# Mutating an antibody Fv against a Chloroflexota growth inhibitor

The starting design was an antibody Fv that sat across strands and loops of a growth inhibitor from unclassified Chloroflexota. All structures and binding outcomes here were computed, and none was measured.

Target sequence: MIGFNRGDVILINFVFSDESGIKLRPAIVVSSDDYHQGRNESVILAVTSRIDRLLIGDHVMADWKEAGLLYPSVATGIIRTINQDMIDRKLGTISSADMRAIDSNLHIMLNLS

Starting design: VH: EVQLVESGGGLVQPGGSLRLSCAASGFTSSSFYIHWVRQAPGKGLEWVASIRTNFGSTSYADSVKGRFTISADTSKNTAYLQMNSLRAEDTAVYYCARVVYGPFDYWGQGTLVTVSS VL: DIQMTQSPSSLSASVGDRVTITCRASQSIGDDLAWYQQKPGKAPKLLIYSATSLLSGVPSRFSGSRSGTDFTLTISSLQPEDFATYYCQQSFGNPLTFGQGTKVEIK

In silico complex, binder last:
């Protein structure tokens, strides 16, 4: 069953033995809805609240609050494939402006035209 | 507006029991974790227990395992701390605090538990 | 368990002074550290999350830094309203643990 869409802002539990919620980390789904058909994986960008060290592929989110994030946040260029079972819940949906910036960064960091 | 309100504190004899409540309101997100953190008079903060409000996953500090039970009623947005076999060292102000992710972003004002003969 | 060793336990300073409070973790915790302020009779209040990130609405005189397992809260110019006890707290692993606190007294 497809449960998540491109642009969803989600919480991921990378430490499956920790049930306190403290180790949950936000991420943005960047894999397409077509990609999710027939598999249990999603491709995500990691999100961080560390705004003091920006690298190529990082985008300081303009609309982080509207997206359901609690803190000013950076959509990083750190791409991961995760199993959907690692997703704790959806926080919200990224704005169109922030998604366009992320799309531009994905083209740059992956050297696509 | 997000609010956490503790209740149920009071005076109890050693070996006795109390049940604390943490009522949550004003949340725009549906799933989060409630924690209990206590502070003995003149002392620092000590984490006690946590629960994920929608699924009942729990964890406890070693100092309270087997004596305290954390629970939640999701229909009331309320977490509970059942404290049994109370000891003098359990005397503290008990705070509830919220986690969605990251640190404790909202705290209640606390409820005092006094364990004394 | 991860111990958080906080120093000093108390200090006295004048308005305008630079105040530094340190917290050392007994093992690596990455940036999973928060700083709280607690005034008498009140609940703790979050100041800094992720070791260095200032919560919105907190005065810019507060800052956090990390060097390995050593974490520092700095108040660049102490104000009368900064009289409080400060706690660090690690969120890397269970059980969650706090430093023992630093009481800041204004001379």
């Amino acid at each position: 069953m497809i449960g998540f869409n491109r642009g969803d802002v989600i919480l991921i539990n990378f430490v499956f033995s920790d049930e306190s919620g403290i180790k949950l980390r936000p991420a943005i789904v960047v894999s397409s809805d077509d990609y999710h058909q027939g598999r249990n994986e999603s491709v995500i960008l990691a999100v961080t609240s560390r705004i003091d060290r920006l690298l190529i592929g990082d985008h300081v989110m303009a609309d982080w609050k509207e997206a359901g994030l609690l803190y000013p946040s950076v959509a990083t260029g750190i791409i991961r494939t995760i199993n959907q079972d690692m997703i704790d819940r959806k926080l919200g949906t990224i704005s169109s402006a922030d998604m366009r910036a992320i799309d531009s960064n994905l083209h740059i960091m992956l050297n696509l035209s | 507006e997000v609010q956490l309100v503790e209740s149920g504190g009071g005076l109890v004899q050693p070996g006795g029991s109390l049940r604390l409540s943490c009522a949550a309101s004003g949340f725009t997100s549906s799933s989060f974790y409630i924690h209990w953190v206590r502070q003995a008079p003149g002392k620092g903060l000590e984490w006690v227990a946590s629960i994920r409000t929608n699924f009942g996953s729990t964890s406890y500090a070693d100092s309270v395992k087997g004596r305290f039970t954390i629970s939640a009623d999701t229909s009331k947005n309320t977490a509970y701390l059942q404290m049994n076999s109370l000891r003098a060292e359990d005397t503290a102000v008990y705070y509830c605090a919220r986690v969605v992710y990251g640190p404790f972003d909202y705290w209640g004002q606390g409820t005092l538990v006094t364990v004394s003969s | 368990d991860i111990q958080m060793t906080q120093s000093p336990s108390s200090l006295s300073a004048s308005v305008g002074d630079r105040v530094t409070i340190t917290c050392r973790a007994s093992q690596s915790i990455g940036d999973d550290l928060a700083w709280y302020q607690q005034k008498p009779g009140k609940a703790p209040k979050l100041l800094i999350y992720s070791a260095t990130s200032l919560l919105s609405g907190v005065p810019s005189r507060f800052s956090g830094s990390r060097s390995g397992t050593d974490f520092t809260l700095t108040i660049s110019s102490l104000q009368p309203e900064d009289f409080a006890t400060y706690y660090c707290q690690q969120s890397f692993g269970n059980p969650l643990t706090f430093g023992q606190g630093t009481k800041v007294e204004i001379k």

Numbering is sequential along each chain. Heavy Tyr101 lay against target Leu11, Leu24, Pro26, Leu70, Tyr71 and Leu91, while both chains gathered around target Ile22. Salt bridges joined heavy Arg52 to target Asp88, light Asp31 to target Arg50, and light Asp32 to target Lys23 and Arg25.

## Heavy Pro103 to Ser, light Ser53 to Arg

Heavy Pro103 had grazed target Tyr71, and light Ser53 target Ser49 and Arg50. Predicted binding was greatly reduced, so the starting design remained the baseline. No reliable pose emerged. Serine may have loosened the loop, or arginine repelled target Arg50.

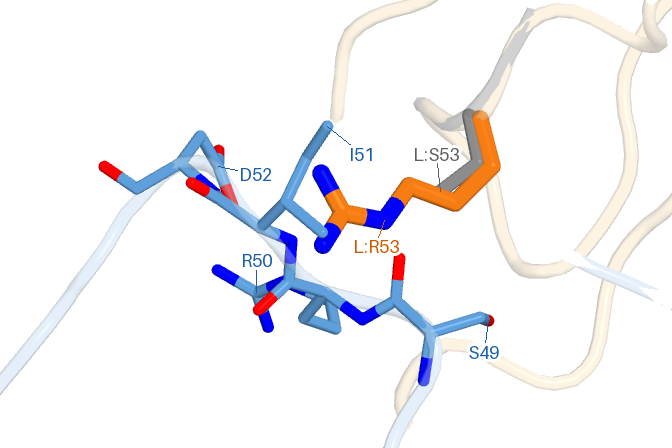
Light Ser53 to Arg, overlaid on the earlier pose (old side chain gray, new orange), near target Ser49, Arg50 and Asp52 (blue). In every panel, a dashed line is a polar contact in that particular model; some don't hold up in repeat predictions, and the text doesn't count them.

## Heavy Tyr33 to Ile, light Ser53 to Gly

Heavy Tyr33 had rested on target Glu19, Ser20, Gly21 and Leu24, while light Ser53 skimmed target Ser49 and Arg50. Predicted affinity was higher, and both mutations entered the baseline. The pose shifted, with isoleucine against target Ile22 and Leu24 and glycine making no lasting contact. An aliphatic side chain plausibly suited these nonpolar neighbors, though neither mutation was tested alone.

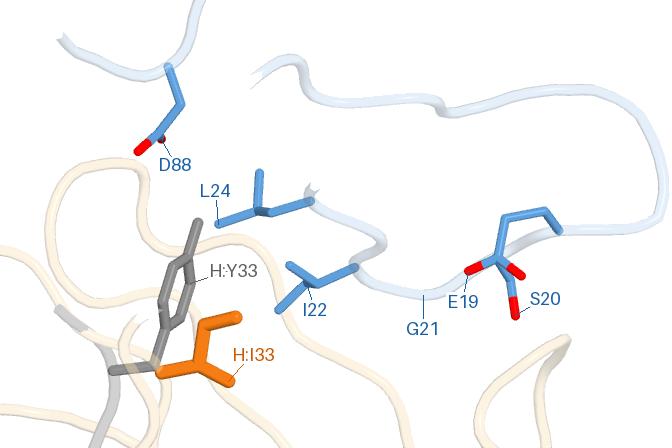
Heavy Tyr33 to Ile, with target Glu19 through Ile22 and Leu24.

## Heavy Tyr101 to Met, light Gly30 to Phe

Heavy Tyr101 had covered the target's leucine-rich patch and hydrogen-bonded to its Leu70 backbone; light Gly30 had no steady partner. This mutant scored far below the baseline and could not be placed confidently. Losing the ring and hydroxyl was a likely cause, though the added phenylalanine may have contributed.

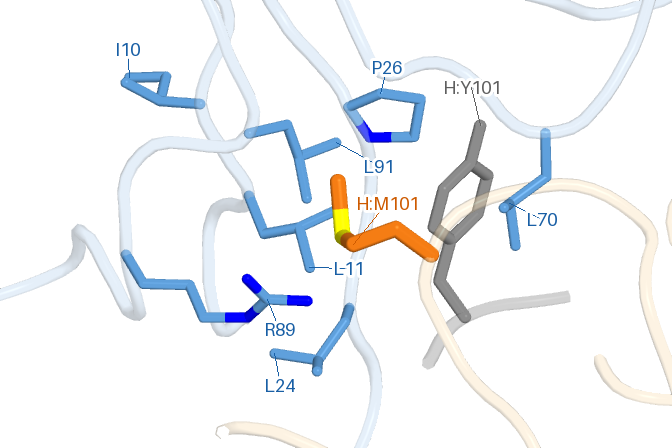
Heavy Tyr101 to Met, overlaid on the earlier pose near target Leu11, Leu70 and Leu91.

## Heavy Pro103 to Tyr

In the baseline, the proline leaned on target Tyr71. Replacing it sharply lowered predicted affinity and left the pose uncertain. Together with the serine mutant, this suggested that proline's compact, constrained ring helped shape CDR-H3.

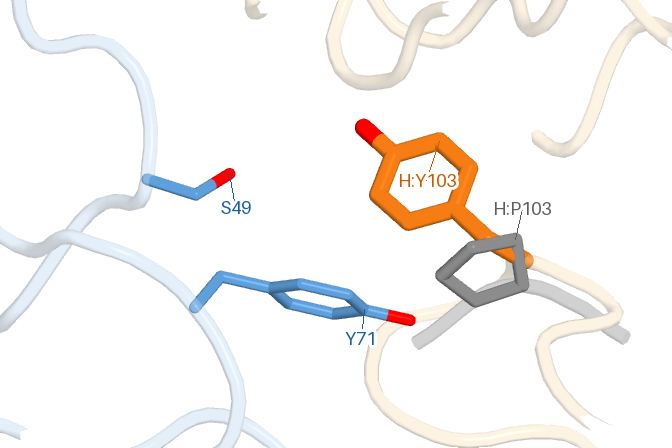
Heavy Pro103 to Tyr, beside target Ser49 and Tyr71.

## Heavy Ser57 to Asp, light Ser91 to Asp

Heavy Ser57 had brushed target Ile22, and light Ser91 target Lys23. Predicted binding improved, and both were carried forward. Heavy Asp57 only skimmed target Asn13 and Ile22, and light Asp91 target Arg25. Attraction to that arginine may have helped, but these faint contacts explained little.

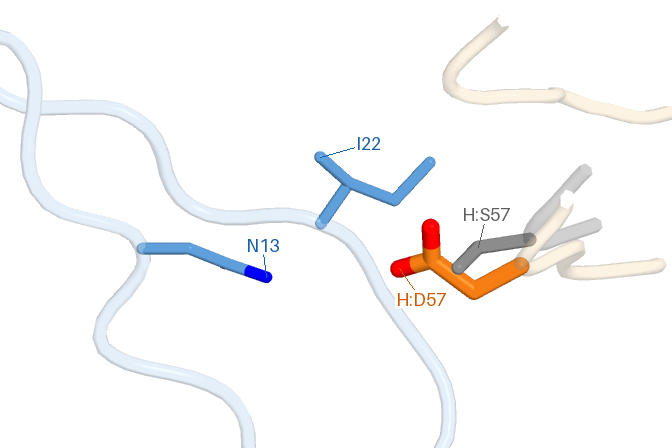
Heavy Ser57 to Asp, near target Asn13 and Ile22.

## Heavy Tyr101 to Arg, light Asp32 to Asn

Heavy Tyr101 had occupied the leucine-rich patch, and light Asp32 had paired with target Arg25. Predicted affinity was much lower, with no dependable pose. Putting charge against leucines and removing a salt bridge could each have been costly.

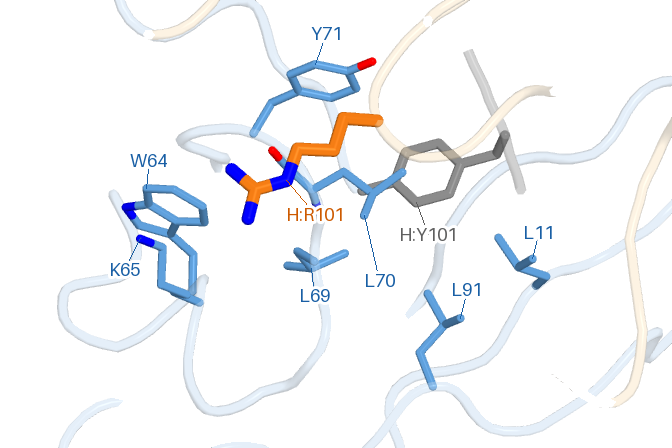
Heavy Tyr101 to Arg, overlaid on the earlier pose near target Leu11, Leu70 and Tyr71.

## Heavy Val100 to Trp

The valine had lightly touched target Leu11, Leu24, Leu70, Arg89 and Leu91. With tryptophan, the design scored far below the baseline. Its placement was unresolved; the large ring probably lacked room beside heavy Tyr101.

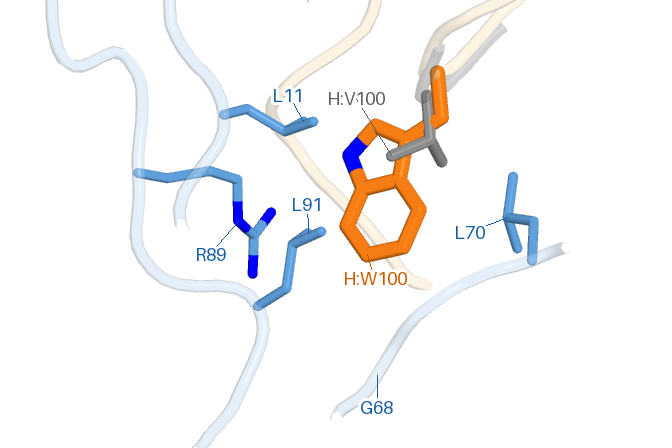
Heavy Val100 to Trp, among target Leu11, Leu70, Arg89 and Leu91.

## Heavy Ser31 to Tyr

The serine had nestled against target Arg89, hydrogen-bonding through its own backbone. Predicted binding was reduced. Tyrosine kept the bond but lost the packing, and despite gains elsewhere, a small residue seemed to fit better.

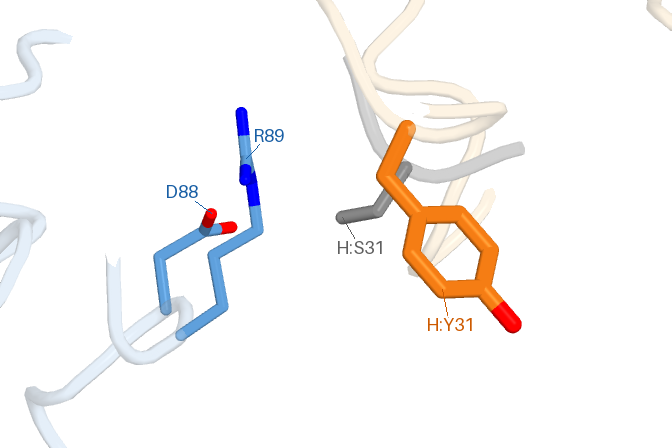
Heavy Ser31 to Tyr, beside target Asp88 and Arg89.

## Light Asn94 to His

The asparagine had made glancing contact with target Ser20, Gly21 and Ile22. The mutant scored above the baseline and replaced it. Histidine packed against target Gly21 and Ile22 and hydrogen-bonded to the latter's backbone. Its polar ring apparently supplied both surface and a bonding partner for this loop.

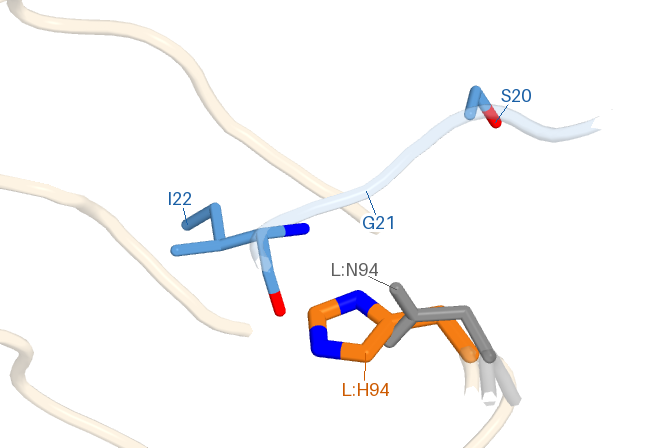
Light Asn94 to His, at target Ser20, Gly21 and Ile22.

## Heavy Arg52 to Lys

The arginine had lain along target Asn13, Ile22 and Leu24 while bridging to Asp88. Lysine gave lower predicted affinity. The salt bridge survived, but packing on target Asn13 disappeared, as did a backbone hydrogen bond from light Asp91 to target Arg25. Arginine's reach and flat tip probably mattered beyond its charge.

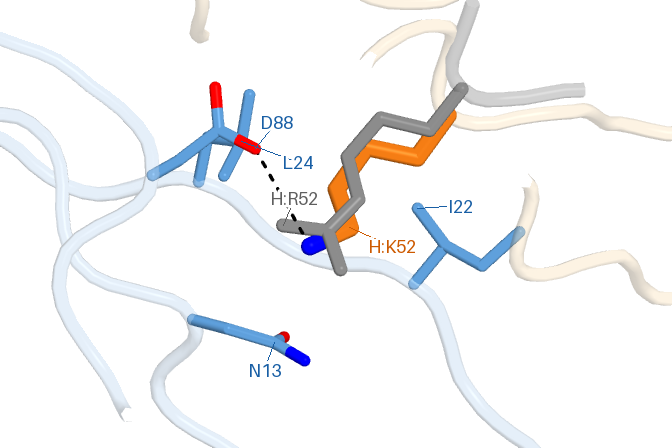
Heavy Arg52 to Lys, with target Asn13, Ile22, Leu24 and Asp88.

## Heavy Asp57 to Ser, light Asp32 to Asn

Heavy Asp57 had grazed target Asn13, Gly21 and Ile22; light Asp32 had bridged to target Arg25. Predicted binding fell steeply. Serine stayed peripheral, asparagine kept only a hydrogen bond to target Arg25, and light His94 lost its contacts with target Gly21 and the Ile22 backbone. The missing charge pair may explain part of the drop.

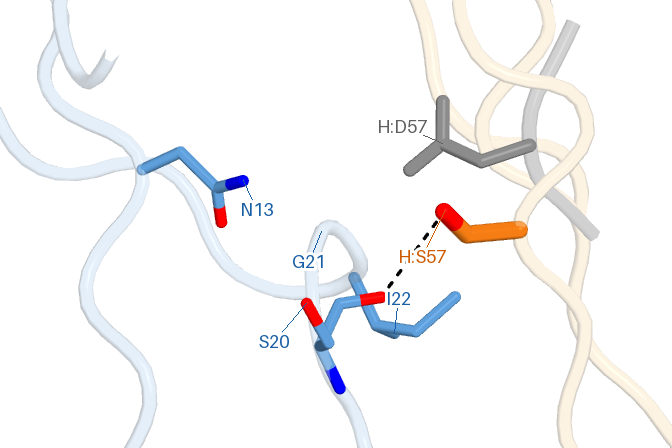
Heavy Asp57 to Ser, near target Asn13 and Ser20 through Ile22.

## Heavy Ser29 to Trp, heavy Ile33 to Ala

Heavy Ser29 had hydrogen-bonded to target Arg89, and heavy Ile33 had covered target Ile22 and Leu24. The pair scored below the baseline. Neither replacement held a steady contact. Alanine was probably too short, and tryptophan a poor substitute for a small hydroxyl.

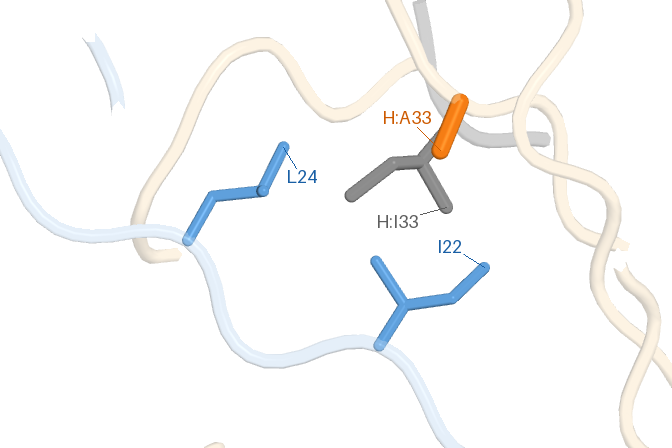
Heavy Ile33 to Ala, with target Ile22 and Leu24.

## Heavy Phe55 to Lys

The phenylalanine had pressed against target Asp88. Predicted affinity rose, making this mutant the baseline. Lysine only brushed target Ile87 and Asp88, while new hydrogen bonds joined heavy Ser31 to target Arg89 and light Thr52 to target Asp52. A positive charge plausibly suited the acidic neighbor better than a nonpolar ring.

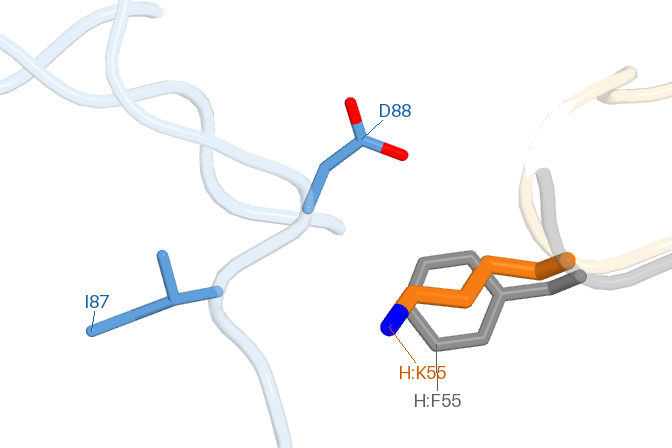
Heavy Phe55 to Lys, beside target Ile87 and Asp88.

## Light Tyr49 to Val

This framework tyrosine had spanned target Ser49 and Tyr71. The mutation reduced predicted binding. Valine reached only target Tyr71, and heavy Val100 and Pro103 lost their packing, suggesting that the ring also supported CDR-H3.

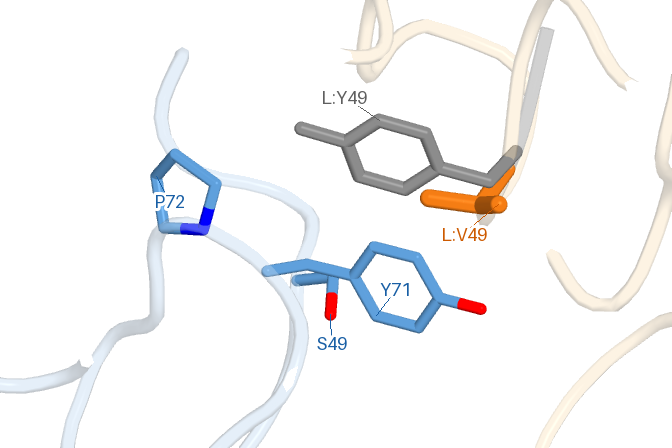
Light Tyr49 to Val, near target Ser49, Tyr71 and Pro72.

## Heavy Asp57 to Ser, light His94 to Asn

Heavy Asp57 had skimmed target Asn13, Gly21 and Ile22, while light His94 held the latter two. This double reversion scored far below the baseline. Serine engaged target Glu19, but asparagine retained only packing on target Ile22, and light Asp91 lost its bonds to target Arg25. Losing histidine probably hurt, although both mutants that removed heavy Asp57 fell sharply, so it may also have mattered.

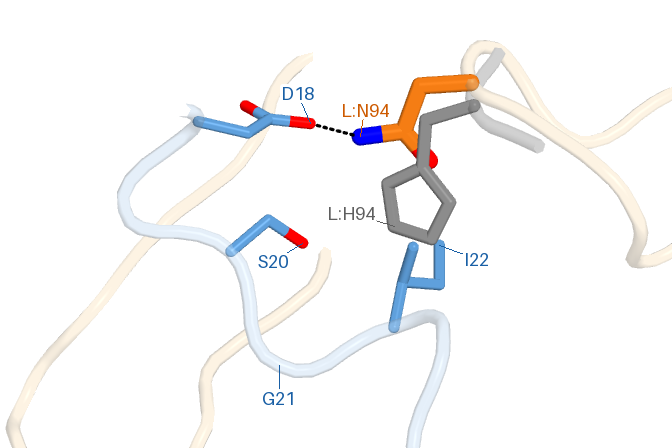
Light His94 to Asn, with target Asp18 and Ser20 through Ile22.

## The final design

The best design carried heavy Tyr33 to Ile, Ser57 to Asp and Phe55 to Lys, plus light Ser53 to Gly, Ser91 to Asp and Asn94 to His. Its pose was confidently modelled, and its predicted affinity was far higher than the starting design's.

Final sequence: VH: EVQLVESGGGLVQPGGSLRLSCAASGFTSSSFIIHWVRQAPGKGLEWVASIRTNKGDTSYADSVKGRFTISADTSKNTAYLQMNSLRAEDTAVYYCARVVYGPFDYWGQGTLVTVSS VL: DIQMTQSPSSLSASVGDRVTITCRASQSIGDDLAWYQQKPGKAPKLLIYSATGLLSGVPSRFSGSRSGTDFTLTISSLQPEDFATYYCQQDFGHPLTFGQGTKVEIK

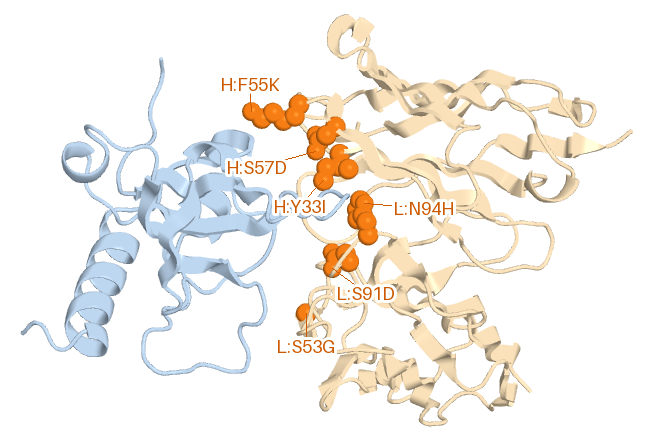
The final complex, with the target pale blue, the binder pale orange and mutated side chains as orange spheres.

## What this target wants

The predictions favored an aromatic heavy Tyr101 on the leucine-rich patch, flanked by compact heavy Val100 and Pro103, with light Tyr49 nearby. Around target Ile22, they favored aliphatic heavy Ile33, the polar ring of light His94 and the long heavy Arg52. Complementary charges lined the interface: light Asp32 and Asp91 at target Arg25, and heavy Arg52 and Lys55 near target Asp88. Small, polar heavy Ser29 and Ser31 suited target Arg89, and heavy Asp57 seemed worth keeping despite its faint contacts.

The predictions disfavored bulky rings at heavy positions 31, 100 and 103 and shorter side chains at heavy 52 and light 49. Replacing heavy Tyr101 or neutralizing light Asp32 also looked costly, though that evidence, like that for heavy 29, 33 and 57 and light 91, came only from paired mutations.